# Mutating a nanobody against a Rhodococcus DUF3263 protein

A helical tyrosine, offering both an aromatic face and a hydroxyl, is the most distinctive residue at this site on the DUF3263 domain-containing protein from Rhodococcus. The structures and outcomes here came from a prediction model, and no assay was run.

Target: MIAGGRTDAERIQAWRRLCDYLARNGAVSPHARWVVNFAITWAPFGGASPAELLETFGVSPGRYIQMLREALDPHGAADYVGTVKRQLSESLLQAWAGADPARSRARRAA

Starting nanobody: QVKLQESGGGLVQPGESLTLSCAVSVRISNILFMGWYRQAPGKQREMVASISDGGVTSYLDSVKGRFTVSRDNTKNTVKLQMNSLKPEDTAIYYCNAFDFRGTRYIQYWGQGTQVTVSS

Predicted complex (target, then binder):
């Protein structure tokens, strides 16, 4: 098999660089950057547990996923910033699929 | 030094399908994002579809369910399957690559291929 993708470590590093790109372009606030970086940290584990989310942000898993979607909302983004937000959002939400009740329900209903 | 060459454009009727292909001069397995943008006369260029090196896709809302982007790392190509074409899909379609270059980011663009959907 041709191994054309990045390792997990390389993928995490790439995601952090994309978040830095967004910050340098003024596309994420310091709080949004924190929310996104937390998602990146826990992506290899399929997302953080409800207990970890409560301890860190004081929120439910569903509320945290909403915060992540809001942080990476491409609405109004100019140029390639919107593409980066869409790609990072889809990547992180896919990695966190088991922690997103709305995404889990949508998959079962389809 | 990355070169992108699109092909597969043409004139089709509404409801028909086209497959666009983008030949890439370097191994695409290391390119972070590949994708397709389009520009119709008098409109801004817009992202149509994007695919990451890990296979994660993203689409313009108006093309979801009709268009599929894919990359073939063995053939060094990126493809856009366009089904159920509509007159509003008429545009020049550009292949695009986005990746890191040192501490910065760089984009590469093809020269474009015309897609015309008319009755």
């Amino acid at each position: 098999m041709i191994a054309g993708g990045r390792t997990d470590a390389e993928r995490i590093q790439a995601w952090r660089r994309l978040c830095d790109y967004l910050a340098r372009n003024g596309a994420v606030s310091p709080h949004a950057r924190w929310v996104v970086n937390f998602a990146i940290t826990w992506a290899p584990f399929g997302g953080a547990s409800p207990a970890e989310l409560l301890e860190t942000f004081g929120v439910s898993p569903g509320r945290y996923i909403q915060m992540l979607r809001e942080a990476l909302d491409p609405h109004g983004a100019a140029d390639y910033v919107g593409t980066v937000k869409r790609q990072l959002s889809e990547s992180l939400l896919q990695a966190w699929a088991g922690a997103d009740p709305a995404r889990s329900r949508a998959r079962r209903a389809a | 030094q990355v070169k992108l060459q699109e092909s597969g454009g043409g004139l089709v009727q509404p409801g028909e399908s086209l497959t666009l292909s983008c030949a890439v001069s370097v191994r695409i397995s290391n390119i972070l994002f590949m994708g397709w943008y389009r520009q119709a006369p008098g409109k801004q260029r817009e992202m149509v579809a994007s695919i990451s090196d890990g296979g994660v896709t993203s689409y313009l809302d108006s093309v979801k369910g009709r268009f599929t982007v894919s990359r073939d790392n063995t053939k060094n190509t990126v493809k856009l399957q366009m089904n159920s074409l509509k007159p509003e899909d008429t545009a020049i379609y550009y292949c695009n690559a986005f990746d890191f270059r040192g501490t910065r980011y760089i984009q590469y663009w093809g020269q474009g291929t015309q897609v015309t959907v008319s009755s």

Numbering is sequential along each chain rather than following an antibody scheme. That tyrosine, the target's Tyr80, shares a helix with Thr83, Val84, Arg86 and Gln87, while another helix supplies Arg17, Leu18, Tyr21 and Arg24. The binder's CDR2 started against Gln87, and its CDR3 reached from Tyr80 to Arg17.

Each variant was built on the best design so far, called the parent. Mutated residues are always the binder's, and the residues they touch are the target's.

## Aspartate in place of Ser29, asparagine in place of Ser58, serine in place of Gln107

Ser29 had no steady contact, Ser58 grazed Arg86 and Gln87, and Gln107 rested on Tyr80. Carrying these mutations, the binder formed a weaker predicted interaction than the parent. Asn58 packed against Arg86, Ser107 still reached Tyr80 and Asp29 brushed Gly4, none of which explains the decline.

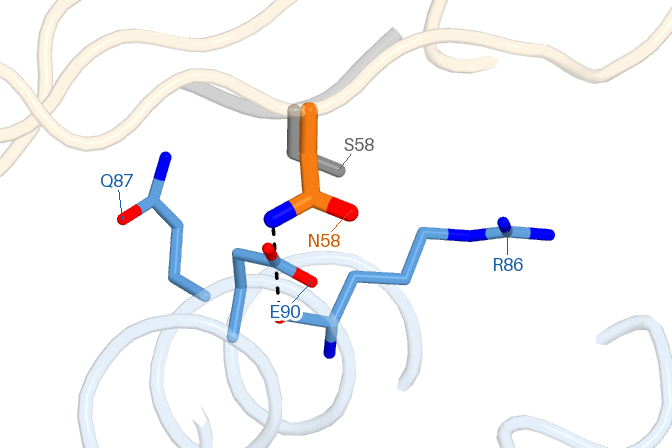
Asparagine in place of Ser58 near the target's Arg86, Gln87 and Glu90, with the old side chain gray, the new one orange and target residues blue. Dashes in these pictures mark polar contacts in a single prediction; the discussion ignores those that don't recur across predictions.

## Phenylalanine in place of Ser29, tryptophan in place of Phe100

Ser29 was free, while Phe100 lay against Ala14 and Arg17. The modelled complex bound far less tightly than the parent's. Phe29 skimmed Arg6, and Trp100 kept only Arg17. The binder's Gly102 lost its hydrogen bond to that arginine, so the larger ring may have displaced CDR3.

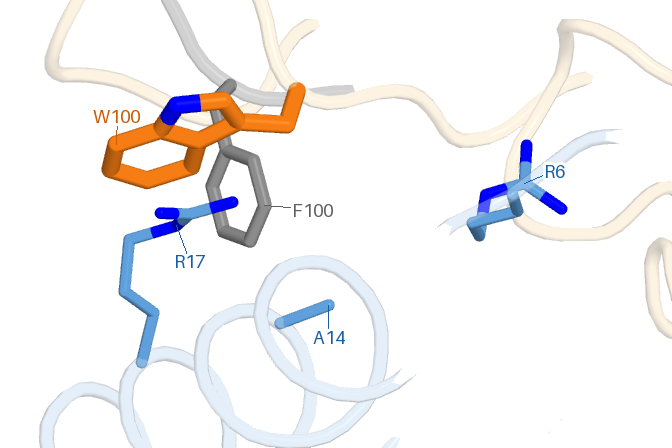
Tryptophan in place of Phe100, with the target's Arg6, Ala14 and Arg17.

## Aspartate in place of Ser29, methionine in place of Phe98, leucine in place of Ile106

Of these, only Phe98 made steady contacts, with Tyr21, Tyr80 and Val84. Per the model, the mutations probably lowered affinity sharply. Met98 touched Thr83 instead, and the other two added little. Losing the contact with both target tyrosines was the likeliest cost.

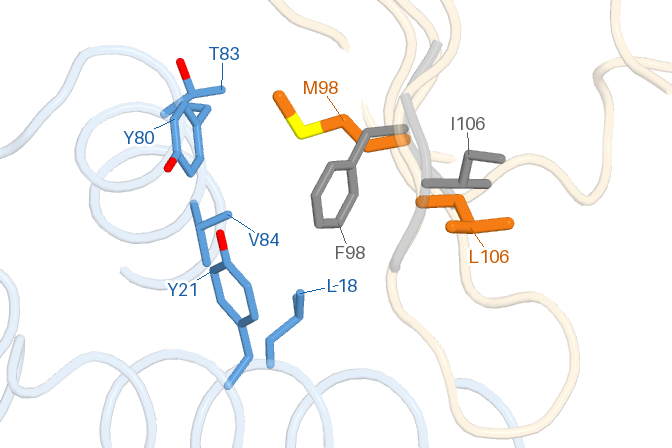
Methionine in place of Phe98 and leucine in place of Ile106, with the target's Tyr21, Tyr80 and Thr83.

## Lysine in place of Ser50, glycine in place of Ser58, histidine in place of Tyr105

Ser50 hydrogen-bonded to Gln87, and Ser58 lay nearby. Tyr105 packed against Arg17 and Tyr21 and bonded to Arg17's backbone. According to the prediction, this variant bound far worse than the parent, and it had no reliable pose. A long, charged lysine may not have fitted where serine had.

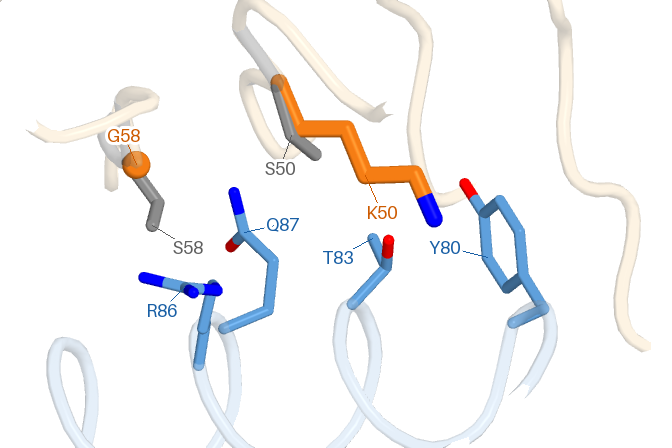
Lysine in place of Ser50 and glycine in place of Ser58, overlaid on the parent's pose near the target's Thr83, Arg86 and Gln87.

## Threonine in place of Ile51, aspartate in place of Thr103, glycine in place of Arg104

Ile51 grazed Gln87, Thr103 grazed Arg17 and Arg24, and Arg104 grazed Arg17. Predicted recognition of the target improved, and this variant became the parent.

The pose shifted. Gly104 made a backbone hydrogen bond to Arg17, and the binder's Gly35 made one to Tyr80, while Thr51 and Asp103 touched the target only lightly. Removing a positive charge and adding a negative one plausibly suited the target's arginines, though no mutation was tested alone.

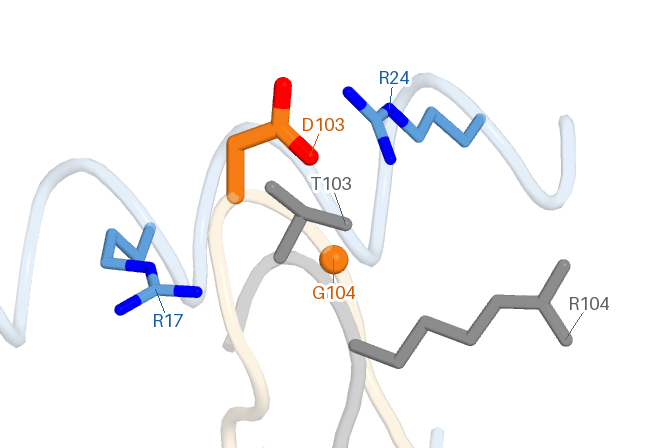
Aspartate in place of Thr103 and glycine in place of Arg104, with the target's Arg17 and Arg24.

## Leucine in place of Ser29, isoleucine in place of Ser50

Ser29 now brushed Met1, while Ser50 sat against Tyr80 and hydrogen-bonded to Thr83. With these mutations, the predicted interaction was much weaker than the parent's, and no dependable pose emerged. Isoleucine adds bulk and lacks a hydroxyl, so, like the lysine earlier, it may have spoiled a spot suited to serine.

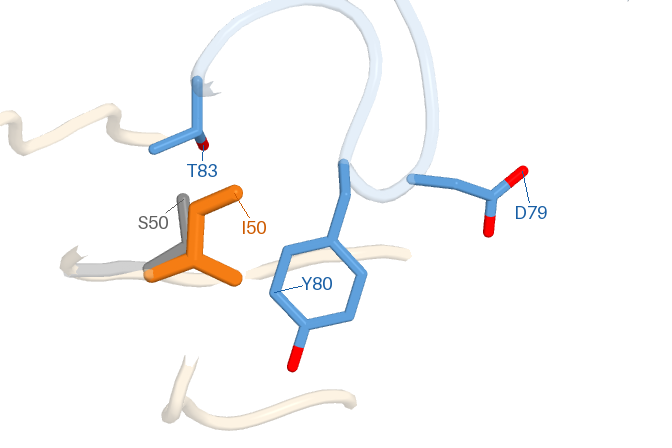
Isoleucine in place of Ser50, overlaid on the parent's pose near the target's Asp79, Tyr80 and Thr83.

## Tyrosine in place of Phe98, methionine in place of Arg101

Phe98 packed against Tyr21 and Tyr80, and Arg101 just reached Arg17. The complex was computed to bind far less tightly than the parent's. Both new residues kept those partners, but the binder's Tyr105 lost its contact with Arg24 and its bond to Tyr21's backbone. The added hydroxyl may have been awkward between the target's rings.

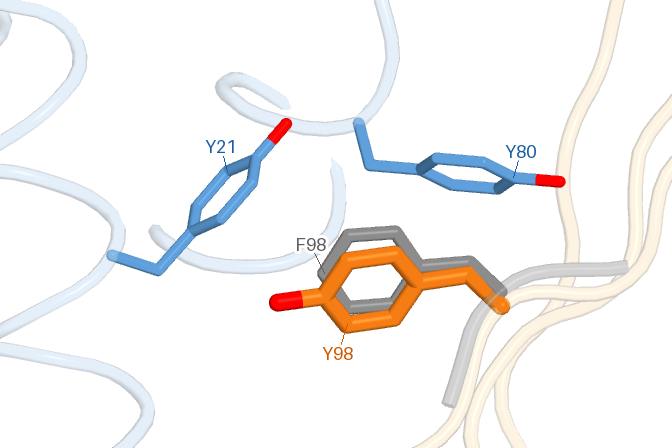
Tyrosine in place of Phe98, with the target's Tyr21 and Tyr80.

## Isoleucine in place of Phe33, alanine in place of Gly104, lysine in place of Tyr105

Phe33 spanned Leu18, Tyr80, Thr83 and Val84. Gly104 bonded to Arg17, and Tyr105 engaged Arg17, Tyr21 and Arg24. The model indicated a probable steep fall in affinity. In a shifted pose, Ile33 reached only Gln87, Lys105 only Tyr21 and Ala104 nothing steadily. Losing the ring that bridged both helices probably contributed.

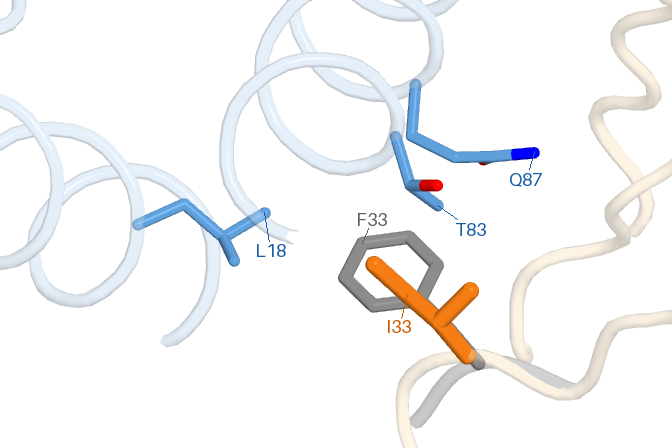
Isoleucine in place of Phe33, with the parent overlaid on the new pose near the target's Leu18, Thr83 and Gln87.

## Histidine in place of Asp53, glutamate in place of Phe98, leucine in place of Phe100, serine in place of Gly102

Asp53 bonded to the target's N-terminal backbone and Gly102 to Arg17. Phe98 touched Tyr21 and Tyr80, while Phe100 covered Met1, Ala14, Arg17 and Leu18. This variant was predicted to bind far worse than the parent and could not be placed reliably. Burying glutamate against aromatic rings was one plausible cause among several.

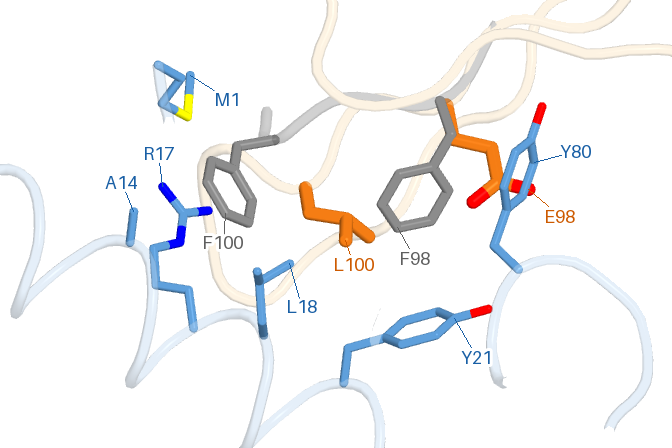
Leucine in place of Phe100 and glutamate in place of Phe98, overlaid on the parent's pose near the target's Arg17, Leu18, Tyr21 and Tyr80.

## Leucine in place of Phe33, leucine in place of Val56

Phe33 bridged the two helices, and Val56 lay against Arg86 and Gln87. Modelled recognition was much poorer than in the parent. Leu33 touched only Gln87, while Leu56 bonded to Gln87 through its backbone and reached Ser91. As with isoleucine at 33, the pose moved and the binder's Gly35 let go of Tyr80, suggesting that the phenyl ring helped set the orientation.

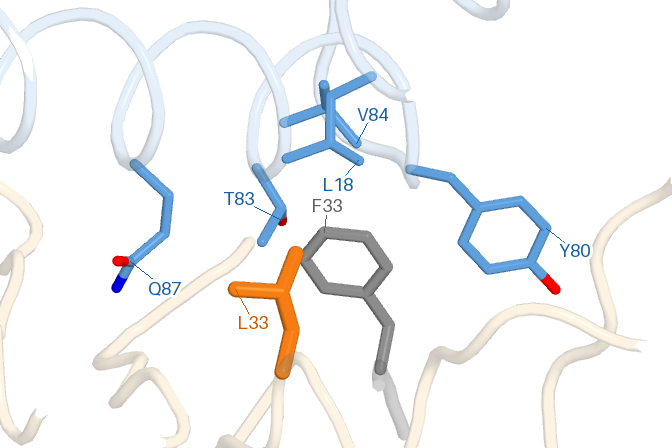
Leucine in place of Phe33, with the target's Leu18, Tyr80, Val84 and Gln87.

## Leucine in place of Ile28, leucine in place of Phe98

Ile28 had no steady partner, and Phe98 lay against Tyr21 and Tyr80. Carrying both leucines, the binder formed a stronger predicted interaction than the parent and replaced it.

Leu28 stayed free and Leu98 kept both tyrosines. The binder's Thr57 gained a backbone hydrogen bond to Arg86, and its Phe33 and Ser52 packed against Gln87, although CDR3 lost bonds to Arg17. Compact, branched leucine may have seated better than a ring or a flexible methionine, but a contribution from Leu28 cannot be excluded.

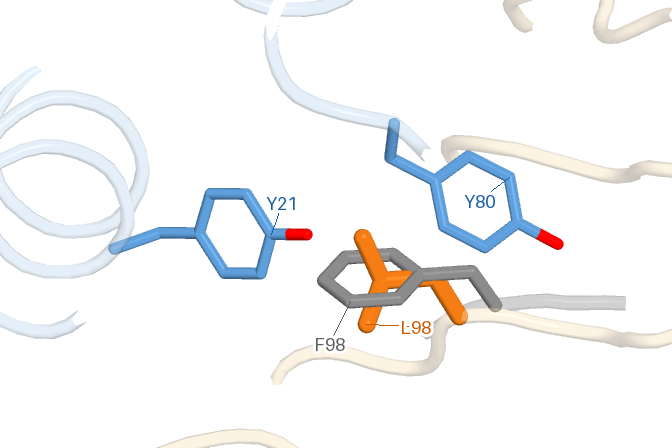
Leucine in place of Phe98, with the target's Tyr21 and Tyr80.

## Serine in place of Asn30, isoleucine in place of Thr51, aspartate in place of Tyr105

Asn30 was free, Thr51 grazed Thr83, and Tyr105 packed against Tyr21 and bonded to Asn25. The predicted complex bound far less tightly than the parent's. In a different pose, Ser30 brushed Arg6, Ile51 brushed Gln87 and Asp105 had no steady partner. The contacts did not reveal which mutation moved the binder.

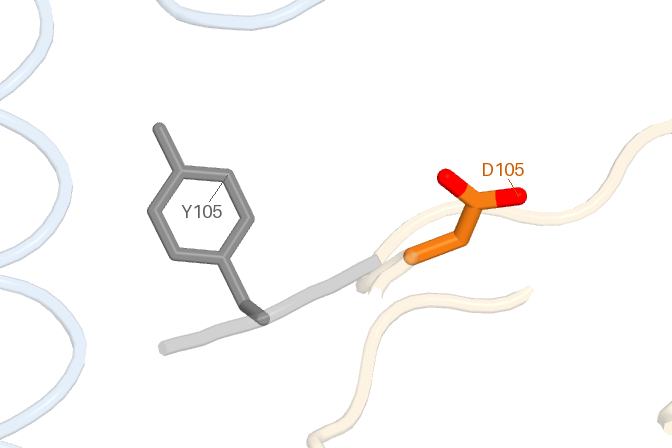
Aspartate in place of Tyr105, with the parent overlaid on the new pose and no target residue close enough to draw.

## Valine in place of Arg101, aspartate in place of Tyr105, valine in place of Ile106

Arg101 skimmed Arg17, Tyr105 held Tyr21 and Asn25, and Ile106 was free. Per the model, affinity probably stayed about the same, so the parent was kept. Neither valine made steady contact, but Asp105 touched Tyr21 and formed a salt bridge with Arg24, perhaps offsetting the lost ring. This pointed to Ser30 or Ile51 as the previous variant's problem.

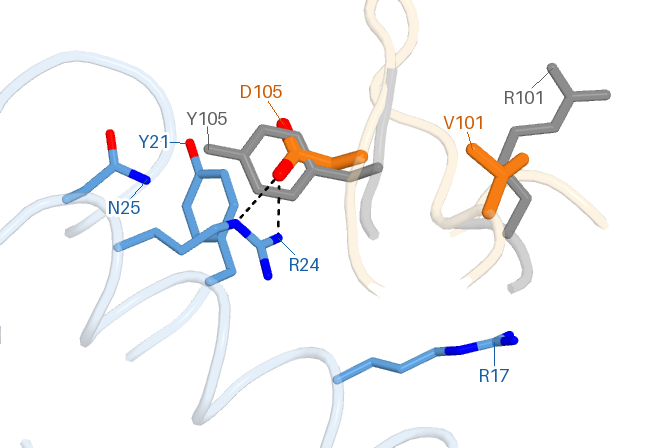
Aspartate in place of Tyr105 and valine in place of Arg101, with the target's Arg17, Tyr21, Arg24 and Asn25.

## Histidine in place of Ser52, threonine in place of Ser58

Ser52 hydrogen-bonded to Gln87, and Ser58 to Thr83. According to the prediction, the variant bound far worse than the parent, with its placement uncertain. Both replacements can hydrogen-bond but are larger, so CDR2 may have lacked room against this helix.

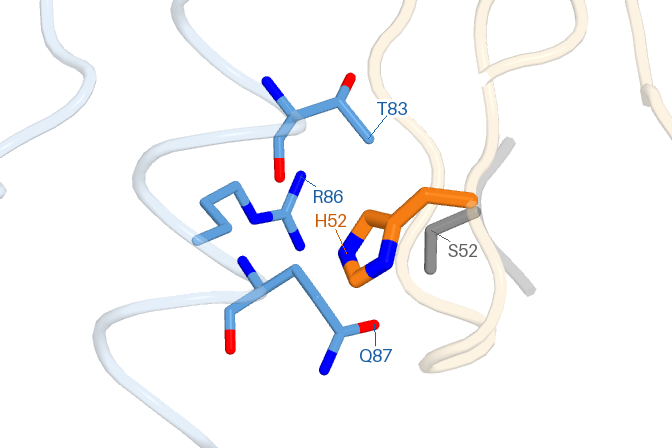
Histidine in place of Ser52, overlaid on the parent's pose near the target's Thr83, Arg86 and Gln87.

## Proline in place of Leu32, valine in place of Arg101, aspartate in place of Tyr105, valine in place of Ile106

Leu32 packed against Met1 and Ile2, and the other three sat as before, with Tyr105 on Tyr21 and Asn25. Computed recognition improved over the parent, and all four mutations were carried forward.

Asp105 again paired with Arg24, and the binder's Gln107 regained Tyr80. Because the three CDR3 mutations had been neutral without it, Pro32 made the difference. It had no steady contact, so it may have worked by stiffening CDR1 beside Phe33.

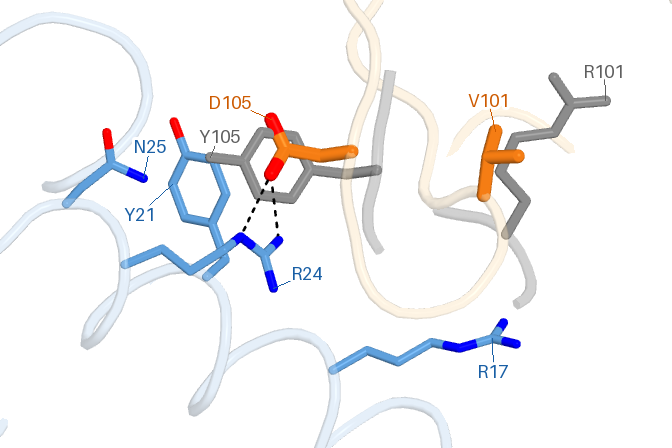
Aspartate in place of Tyr105 and valine in place of Arg101, with the target's Arg17, Tyr21, Arg24 and Asn25.

## Tyrosine in place of Ser29, methionine in place of Gly35, methionine in place of Phe100

Ser29 was free, Gly35's backbone bonded to Tyr80, and Phe100 covered Arg17, Leu18 and Tyr21. With these mutations, the expected interaction was much weaker than the parent's, and the model settled on no pose. A side chain at 35 may have blocked Tyr80's approach to the backbone.

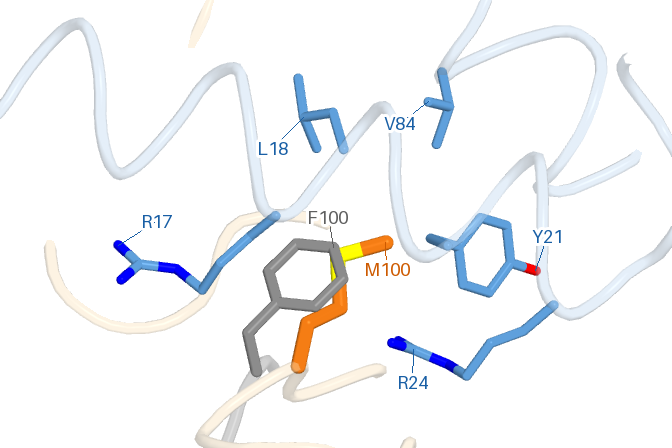
Methionine in place of Phe100, with the target's Arg17, Leu18 and Tyr21.

## Glycine in place of Ser29, isoleucine in place of Val56, leucine in place of Phe100

Ser29 was free, Val56 touched Thr83, Arg86 and Gln87, and Phe100 touched Arg17, Leu18 and Tyr21. The modelled complex bound far less tightly than the parent's. Gly29 stayed free and Ile56 kept valine's partners, but Leu100 retained only Tyr21, making the lost ring the main suspect.

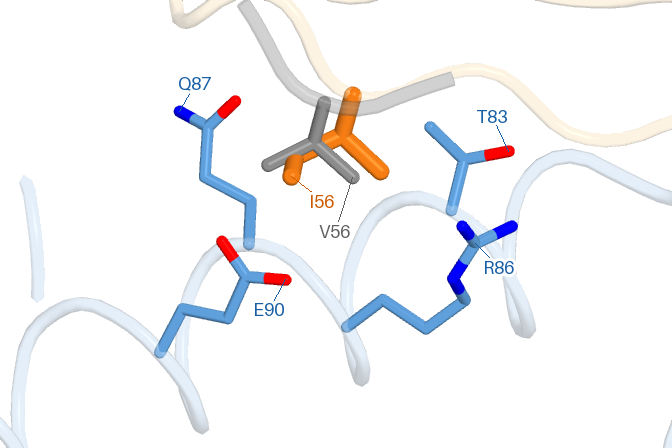
Isoleucine in place of Val56, with the target's Thr83, Arg86, Gln87 and Glu90.

## Proline in place of Ser52, histidine in place of Gly55, tyrosine in place of Leu98, threonine in place of Gly104

Ser52 bonded to Gln87, Leu98 touched Tyr21 and Tyr80, and Gly55 and Gly104 grazed Gln87 and Arg24 respectively. Per the model, these mutations probably cut affinity greatly, and they left no trustworthy pose. Proline removed a bonding hydroxyl, and replacing two glycines could have strained the loops, but the causes cannot be separated.

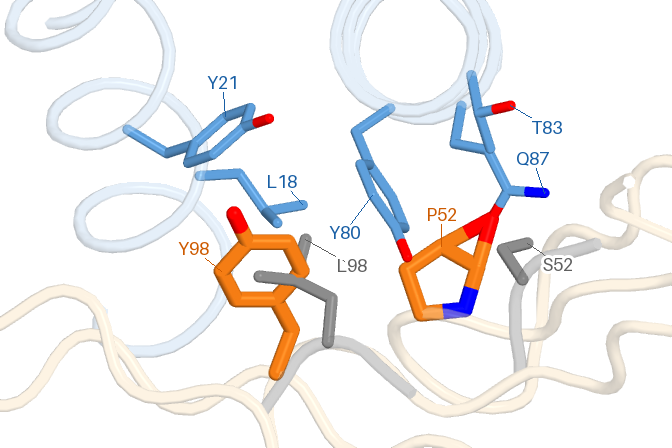
Tyrosine in place of Leu98 and proline in place of Ser52, with the target's Tyr21, Tyr80 and Gln87.

## Lysine in place of Gly35, aspartate in place of Ser58, phenylalanine in place of Asn96, tyrosine in place of Phe100

Gly35 and Asn96 both hydrogen-bonded to Tyr80, Ser58 bonded to Thr83, and Phe100 covered Arg17, Leu18 and Tyr21. Predicted binding was far worse than the parent's, with no credible pose. Bulky residues at both 35 and 96 probably crowded out Tyr80.

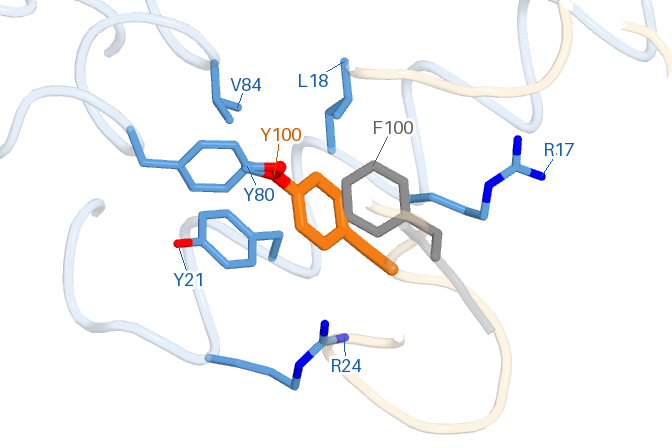
Tyrosine in place of Phe100, with the target's Arg17, Leu18, Tyr21 and Arg24.

## The best design and what the target wants

The best design was the Pro32 variant, which also carried Leu28, Thr51, Leu98, Val101, Asp103, Gly104, Asp105 and Val106. It was predicted to bind far better than the starting nanobody, with a confidently modelled interface.

Its sequence: QVKLQESGGGLVQPGESLTLSCAVSVRLSNIPFMGWYRQAPGKQREMVASTSDGGVTSYLDSVKGRFTVSRDNTKNTVKLQMNSLKPEDTAIYYCNALDFVGDGDVQYWGQGTQVTVSS

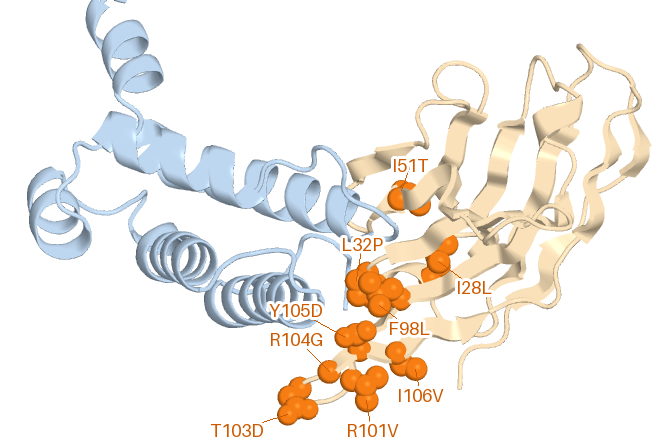
The whole final complex, with the target pale blue, the binder pale orange and side chains that differ from the start as orange spheres.

The predictions favored a close fit around the target's Tyr80, with hydrogen bonds from the binder's Gly35 and Asn96 and packing from its Met47, Leu98 and Gln107. Its framework Tyr37 bonded to the neighboring Asp79. They also favored phenylalanine at binder position 33 to bridge the helices, proline just before it, and phenylalanine at 100 against the target's Arg17, Leu18 and Tyr21.

Along the target's Thr83, Arg86 and Gln87, the preferred binder residues were small, with serines at 50, 52 and 58 and valine at 56. Near the target's Arg17 and Arg24, the predictions leaned toward a more acidic CDR3, with Asp103 and Gly104, and they accepted Asp105 as a salt-bridge partner.

Since mutations always came in groups, the cautions are inferences. The predictions argued against adding bulk at binder positions 35 and 96, enlarging the CDR2 serines, putting polar groups at 98, and replacing either Phe33 or Phe100.